Designing an antibody Fv against a phosphoesterase

Our target is a phosphoesterase from Candidatus Egerieicola, or possibly one domain of it. The site is mostly loops, with a neighbouring helix, and presents aromatic, polar and charged side chains.

Target sequence: MTEIVVFSDTHGRYDLVKKLVERHEKTAKLFLFCGDGYPQIQTLLTYHPNLPIRCVRGNCDPFECTWPVEDLVEVDGVKIFFTHGHAYQVGYGLEELEQTARDLGASIACYGHTHVRLEEYRQGLYLFNPGSVGRSRMGKNSYGVLELSDAGIFTRICDL

Our binder is an antibody Fv, with heavy (HC) and light (LC) chains each numbered sequentially.

Starting sequence: VH: EVQLQQSGPELVKPGASVKISCKASGYTFSKLLINWVKQSPEKSLEWIGEMFPKNLKTTYNQNFKAKATLTVDQSSSTAYMQLKSLTSEDSAVYYCARAPPNMNEITEDSEVVWGTGTTVTVSS VL: DIQMTQSPASLSASVGATVTITCRTSENIDINLAWYQQRQGKSPQLLVYAASRLADGVPSRFSGSGSGTQYSLKINSLQSEDVARYYCQHYDLLSSTFGGGTQLEIK

Predicted complex (target, then binder):
């Protein structure tokens, strides 16, 4: 079983980033950051310079942020596409995000931007938004976990 | 050149409805949002809502949900706002405005452009 | 809803002066803030977006700054054509809110 932590939209709340990282740093194979939190990730990497993390830039990240808009990773044969989602207009529907993920052969598409957690499965594709670490628009602040095993893909949202 | 030409001034009675048009030209109408804004006689600005012509998704300011209805005509590249049950408090200048879905990344093809404005006067 | 407090409501300054208009928000809005200029009898025009980015064609004497809950529009070397009403605006996917406006006049 391989654990991947997915989080997004920190909006100044380094205290909550620290909390989720400390929960998972000994068990997670990889952290995926879906954008809008460049300053908090810079602070995180000062204290955790070897953390296995991949980051994409969000629409609120400062102009000096050089992270890519999107990324594709493969873990245990599972392709995971992740982006902040603003480039795919996810506030107005998931159709462009979904089509891009399918075109890349992804099994999981992770995004942020809306600050609203989401777990959906559509015809072989998991669509996953971990919610906002710092400013949730629905319920508590949150992050997500992906678990990859012989039994398949399992997703869950964790409250902060 | 991008232009948002609005319909002319309206003088209406209390209780009536009015439909304001906003004709877009100089760009692909479906690609950018149309926002609607009220400017009171006291010069305050209130966002009424937005329409994405690509998929007809609308979002309204809660204060205007019972007052305003946003529609588009794709074939004429025209956005409309209907205001109903008019009162003297609805007397204002109403603007449409084009904006990109991501206001933090504006390009030459997605600049914010405001319409010409439509004055609505509700008689007392 | 996000409350926007814009100050001052009016100000008067001499040509060549430096003026600052501020906008405070009731909660963190990151860089999701714009500034508009509206000259008398005209539609508003975008000056600044993303808190600090100048819109195309805006003179470099205008600058925006701030993040979180505090934002400023600064006008260096004030010109007579800068007489206008100025507004800040918060924007996001669900809503948009304008500040109350600042009327700028030349002494």
């Amino acid at each position: 079983m391989t654990e991947i932590v997915v989080f997004s939209d920190t909006h100044g709340r380094y205290d909550l980033v620290k909390k989720l990282v400390e929960r998972h740093e000994k068990t997670a194979k990889l952290f995926l950051f879906c954008g809008d939190g460049y300053p908090q990730i810079q602070t995180l990497l000062t204290y955790h310079p070897n953390l296995p993390i991949r980051c994409v830039r969000g629409n609120c990240d400062p102009f000096e942020c050089t992270w890519p808009v999107e990324d594709l990773v493969e873990v245990d044969g599972v392709k995971i596409f992740f982006t902040h989602g603003h480039a795919y207009q996810v506030g107005y529907g998931l159709e462009e995000l979904e089509q891009t993920a399918r075109d890349l052969g992804a099994s999981i598409a992770c995004y942020g931007h809306t600050h609203v957690r989401l777990e959906e499965y559509r015809q072989g594709l998991y669509l996953f938004n971990p919610g906002s670490v710092g400013r949730s628009r629905m319920g508590k602040n949150s992050y997500g976990v992906l678990e990859l095993s012989d039994a398949g893909i399992f997703t869950r949202i964790c409250d902060l | 050149e991008v232009q948002l030409q609005q319909s002319g001034p309206e003088l209406v009675k209390p209780g009536a409805s009015v439909k304001i048009s906003c004709k877009a030209s100089g760009y692909t109408f479906s690609k950018l949002l149309i926002n609607w804004v009220k400017q009171s006689p006291e010069k305050s600005l209130e966002w009424i809502g937005e329409m994405f012509p690509k998929n007809l998704k609308t979002t309204y300011n809660q204060n205007f949900k019972a007052k305003a209805t946003l529609t588009v005509d794709q074939s004429s590249s025209t956005a409309y706002m209907q205001l109903k049950s008019l009162t003297s408090e609805d007397s204002a200048v109403y603007y449409c405005a084009r904006a990109p879905p991501n206001m933090n990344e504006i390009t030459e093809d997605s600049e914010v452009v405001w319409g010409t404005g439509t004055t609505v006067t509700v008689s007392s | 809803d996000i409350q926007m407090t814009q100050s001052p409501a009016s100000l008067s300054a001499s040509v060549g002066a430096t003026v600052t208009i501020t906008c405070r928000t009731s909660e963190n809005i990151d860089i999701n803030l714009a500034w508009y200029q509206q000259r008398q009898g005209k539609s508003p025009q975008l000056l600044v977006y993303a808190a600090s980015r100048l819109a195309d064609g805006v003179p470099s004497r205008f600058s925006g700054s701030g993040s979180g809950t505090q934002y400023s529009l600064k006008i260096n070397s004030l010109q007579s054509e800068d007489v206008a009403r100025y507004y800040c605006q918060h924007y996001d996917l669900l809503s948009s809110t304008f500040g109350g406006g600042t009327q700028l006049e030349i002494k």

All structures and outcomes here come from prediction, so real binding may differ.

At the outset, the HC loops gather around the target's Gln89, Gly91 and Tyr92 and extend to Glu96 and Asn59. The LC meets His11, Cys60, Phe63, His113, Thr114, Arg135 and Arg137. Binder residues always carry an HC or LC label, and the others belong to the target. We compare each variant with the parent sequence, meaning the best design so far.

1. We begin in CDR-H3 with HC N104M, replacing an asparagine that hydrogen bonds to the backbone of Asn59. This is expected to hurt badly. The model can no longer place the antibody with confidence, so we have no new contacts to inspect. Methionine cannot donate a side-chain hydrogen bond, which may be part of the trouble.

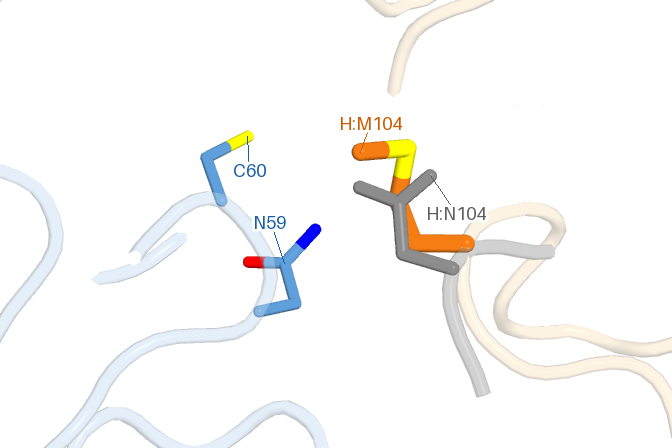
HC N104M near Asn59 and Cys60, with the old side chain gray, the new one orange and target residues blue. Dashes in these pictures mark polar contacts in a single prediction; some don't hold up in repeat predictions, and the text doesn't count them.

2. HC N104H changes the same partner of the Asn59 backbone. We expect a much weaker binder, and the binding arrangement is again uncertain. Histidine can hydrogen bond, so polarity alone seems insufficient. Both replacements are larger than asparagine, suggesting that the size and geometry of its amide matter.

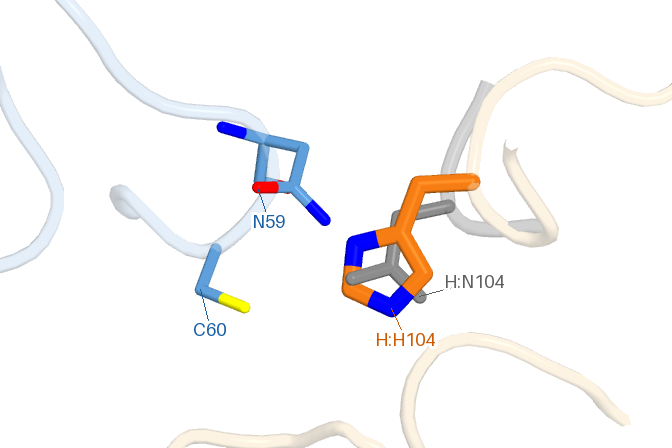
HC N104H beside Asn59 and Cys60.

3. Now we combine LC I29F, I31G and R53Y. In the parent sequence, LC Ile29 only grazes Arg135, LC Ile31 rests against Cys60, and LC Arg53 lies on Phe63. The combination is expected to hurt severely. No reliable complex emerges. Glycine removes a packing side chain and the aromatics add bulk, but we cannot separate their effects.

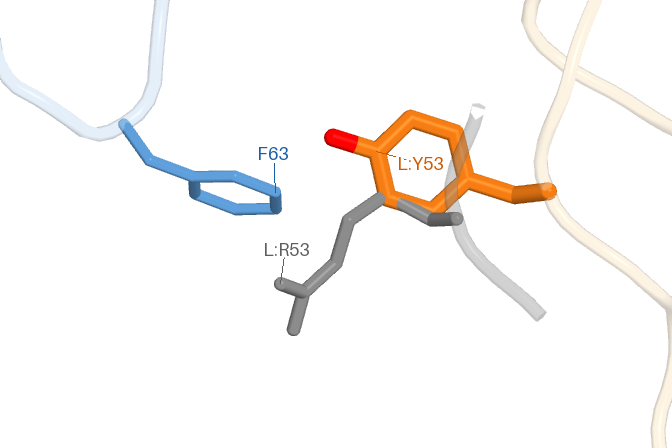
LC R53Y and the target's Phe63.

4. In CDR-H2, HC K54F replaces a lysine that forms a salt bridge with Glu96. A far weaker binder is expected. The model finds no convincing placement for it. Phenylalanine has no charge to offer the glutamate, so losing that pairing is a plausible cause.

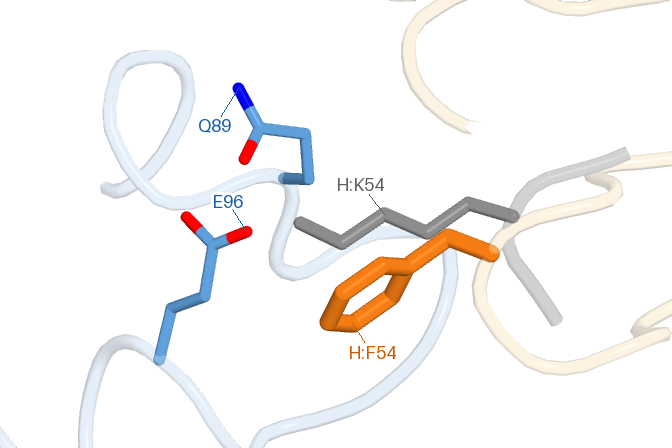
HC K54F with Gln89 and Glu96.

5. LC L94F alters a CDR-L3 leucine that leans on Arg137. This mutation is expected to help, and it enters the parent sequence. The phenylalanine contacts Gly91 instead, while LC Asp30 loses its packing against His11. Glycine leaves its backbone exposed, and a flat ring may cover that surface better than leucine can.

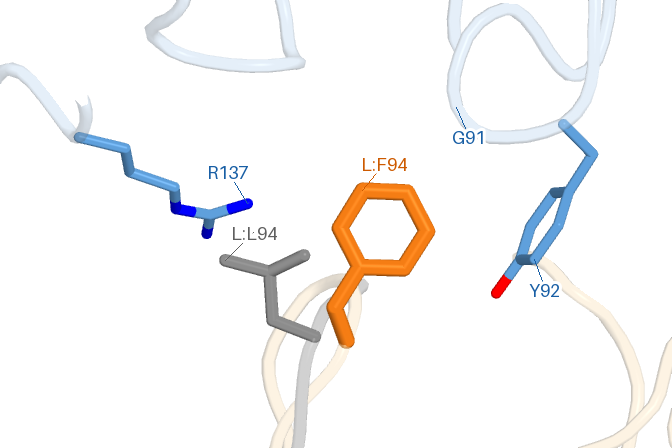
LC L94F among Gly91, Tyr92 and Arg137.

6. Next come HC P101Q, HC N102L and LC L93V together. HC Pro101 sits against Gln89 and Tyr92, HC Asn102 brushes Asn59 and His86, and LC Leu93 nestles among Gly91, Tyr92, His113 and Thr114. We expect this variant to be a much weaker binder. HC Gln101 keeps the proline's partners, HC Leu102 meets His86, and CDR-L1 gains contact with His11. The shorter LC Val93, however, loses Tyr92 and Thr114. That lost packing could be costly, although no variant tests it alone.

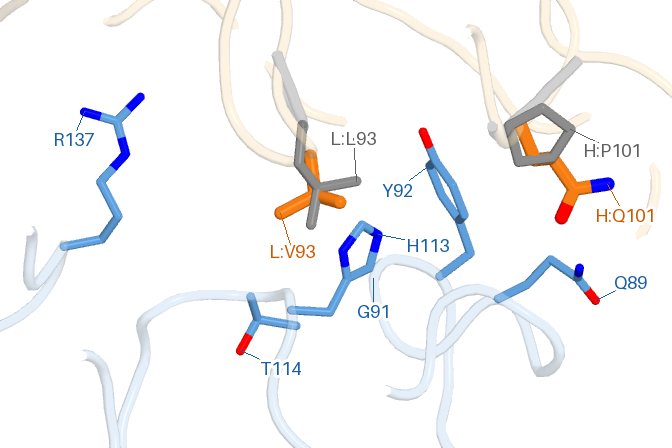
LC L93V and HC P101Q with Gln89, Gly91, Tyr92, His113, Thr114 and Arg137.

7. HC N102E changes only the asparagine that skims Asn59 and His86. The result is expected to be a far stronger binder, and it becomes the parent sequence. The glutamate lies against His86 and His113, hydrogen bonding to the latter. Elsewhere, HC Lys54 gains a hydrogen bond to Gln89 and LC Asp30 packs against His11 again, while HC Glu50 loses its packing on Tyr92. The longer side chain probably carries a good hydrogen-bond acceptor within reach of the histidines.

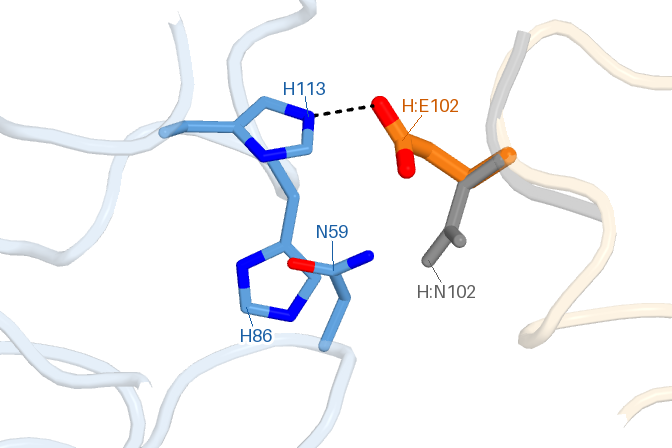
HC N102E with Asn59, His86 and His113.

8. HC F52R replaces a ring that rests on Gln89 and Tyr92. We expect essentially no change in binding, and keep the phenylalanine. The arginine retains those partners, hydrogen bonds to Gln89 and forms salt bridges with Glu95 and Glu96. Meanwhile HC Lys54 loses its bond to Gln89, and HC Pro101 its contact with Tyr92. Those losses, plus the cost of taking charged groups out of water, may cancel the gains.

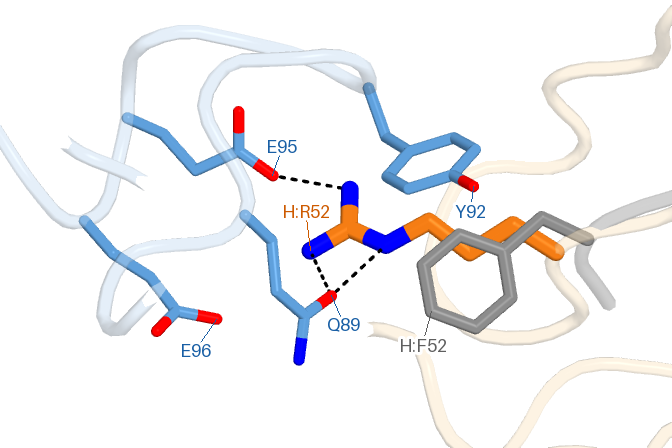
HC F52R alongside Gln89, Tyr92, Glu95 and Glu96.

9. HC E102D shortens the glutamate that contacts His86 and hydrogen bonds to His113. That is expected to hurt, so glutamate stays. The aspartate touches His86 and hydrogen bonds to Asn59, but no longer reaches His113. HC Glu50 regains packing on Tyr92, while LC Asp30 loses it on His11. Since the charge is unchanged, length is the likely difference.

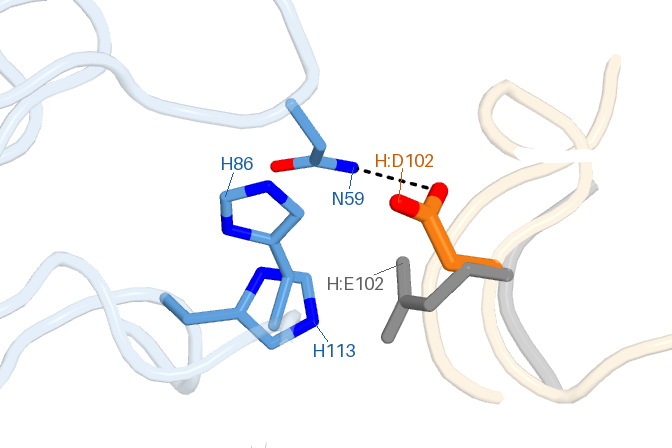
HC E102D near Asn59, His86 and His113.

10. Here we combine HC N55R, HC P101V and LC D30E. HC Asn55 hydrogen bonds to the Tyr92 backbone, and HC Pro101 touches Gln89 and Tyr92. LC Asp30 hydrogen bonds to His11, packs against it and Cys60, and pairs with Arg135. Together these mutations are expected to give a stronger binder, and all are carried forward. HC Arg55 trades the backbone bond for packing along Tyr92 and Glu95 and salt bridges with Glu95 and Glu96. HC Val101 and LC Glu30 keep their predecessors' contacts, and HC Glu50 packs on Tyr92 again. The new charge pairing is an appealing explanation, but we cannot credit any one mutation.

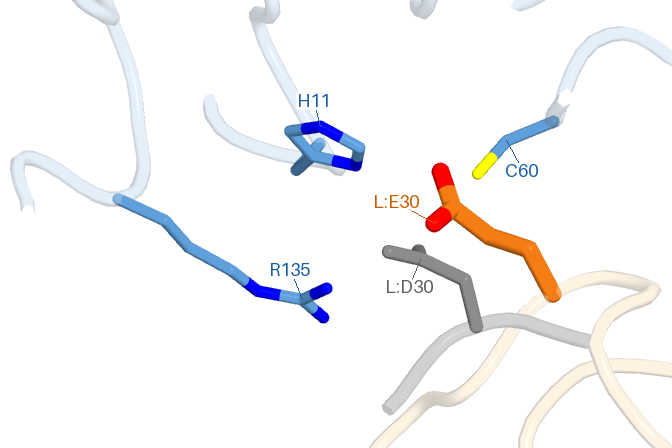
LC D30E with His11, Cys60 and Arg135.

11. LC I31Y puts tyrosine in place of an isoleucine that now contacts both Cys60 and Phe63. The expectation is a weaker binder, and isoleucine is retained. Tyrosine loses Phe63 and only brushes Cys60. HC Glu105 gains packing on His86, but HC Glu102 loses the hydrogen bond it makes to Asn59 in this parent sequence. A compact, branched side chain seems to fit this patch better than a large ring.

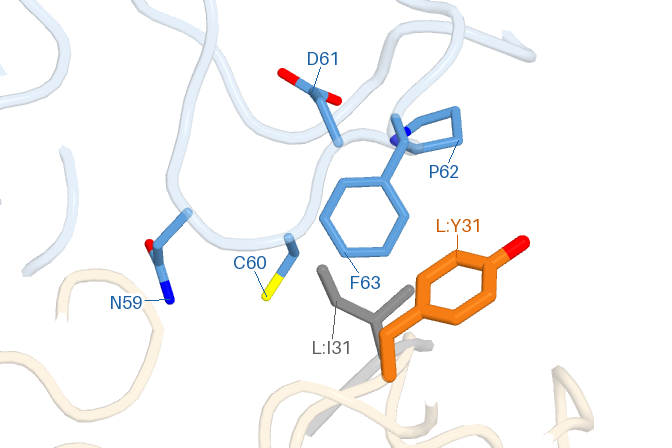
LC I31Y beside the target loop from Asn59 to Phe63.

12. We revisit HC E102D, this time with the glutamate hydrogen bonding to Asn59 and lying against Asn59 and His86. Once again the mutation is expected to hurt. The aspartate keeps only its packing on Asn59. The glutamate's partners differ between these backgrounds, yet in each the shorter acid loses a histidine contact, which again points to reach.

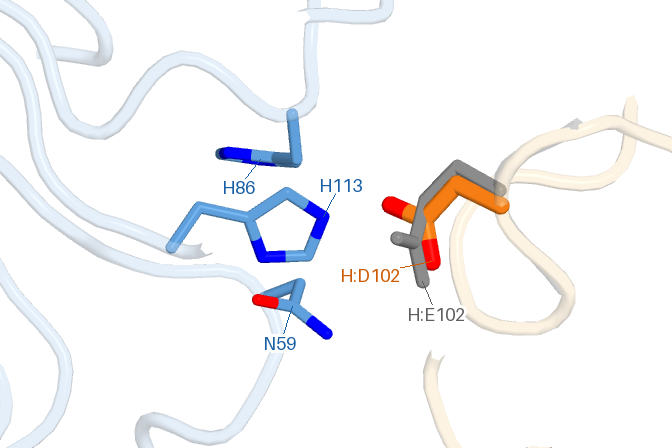
HC E102D in the updated parent sequence, with Asn59, His86 and His113.

13. LC R53S trims the CDR-L2 arginine that lies on Phe63. Binding is expected to stay about the same, so the parent sequence stands. Serine makes no lasting contact with the target, and LC Glu30 loses its packing against His11. Apparently the arginine's contact with Phe63 contributes little.

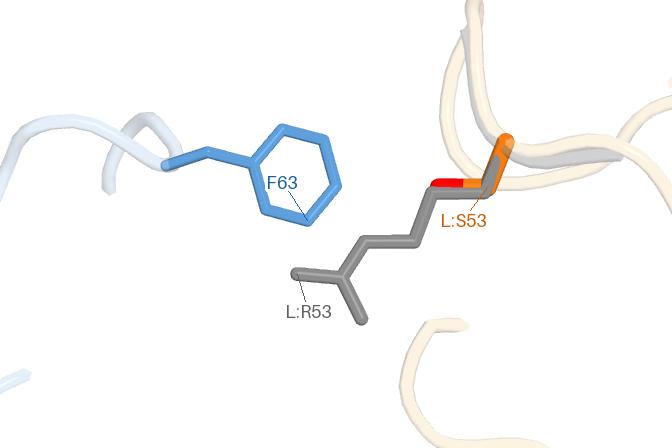
LC R53S opposite Phe63.

14. HC E50D shortens a glutamate that both hydrogen bonds to Tyr92 and packs against it. We expect this to hurt, and leave it out. The aspartate scarcely reaches the tyrosine. LC Phe94 also shifts from Gly91 and Tyr92 to Arg137, and LC Asp92 loses its salt bridge with that arginine. The longer glutamate may hold Tyr92 in a position that suits both chains.

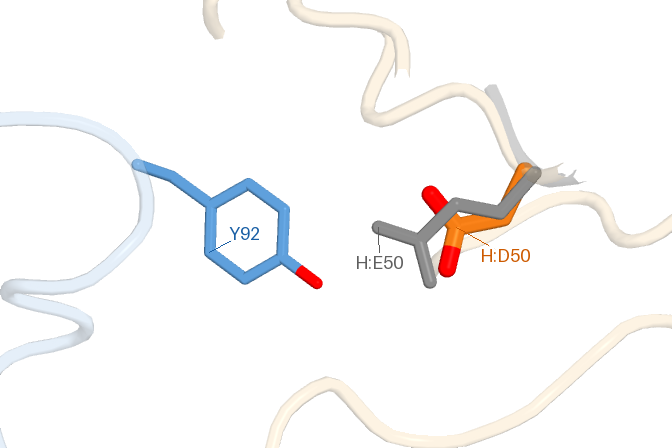
HC E50D and the target's Tyr92.

The best design overall is variant 10, carrying HC N55R, P101V and N102E with LC D30E and L94F. It is expected to be a far stronger binder than the starting antibody, and its interface is modelled with confidence.

Final sequence: VH: EVQLQQSGPELVKPGASVKISCKASGYTFSKLLINWVKQSPEKSLEWIGEMFPKRLKTTYNQNFKAKATLTVDQSSSTAYMQLKSLTSEDSAVYYCARAPVEMNEITEDSEVVWGTGTTVTVSS VL: DIQMTQSPASLSASVGATVTITCRTSENIEINLAWYQQRQGKSPQLLVYAASRLADGVPSRFSGSGSGTQYSLKINSLQSEDVARYYCQHYDLFSSTFGGGTQLEIK

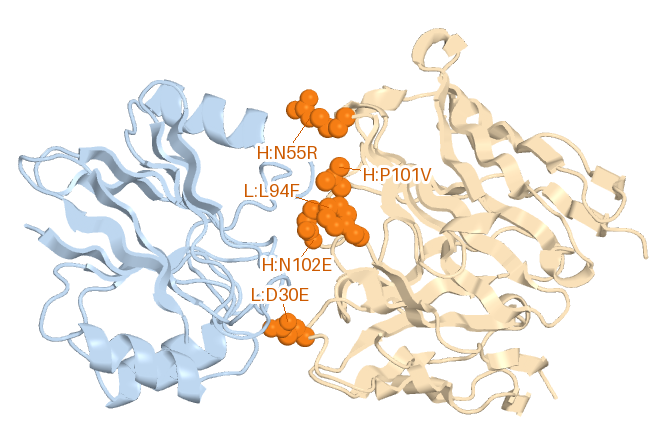
The final complex, with the target pale blue, the binder pale orange and side chains that differ from the start as orange spheres.

So what does this target want? The predictions favor enclosing Gly91 and Tyr92, with a ring at LC 94 and a full-length glutamate at HC 50. HC Leu33, Phe52, Lys57 and Val101 and LC Leu93 complete that enclosure in the model. They also favor glutamate at HC 102, the clearest single gain, reaching toward His86 and either His113 or Asn59, with a small amide at HC 104 for the Asn59 backbone.

Facing Glu95 and Glu96, the favored design has positive charge at HC 54 and 55, though HC Arg55 is supported only in combination. On the LC side it has acids at positions 30 and 92 for Arg135 and Arg137, and a compact hydrophobic residue at 31 for Cys60 and Phe63.

The predictions argue against shortening HC Glu50 or Glu102, enlarging HC Asn104, or putting an aromatic ring at HC 54 or LC 31. Arginine at HC 52 and serine at LC 53 appear tolerated, but neither is expected to strengthen binding.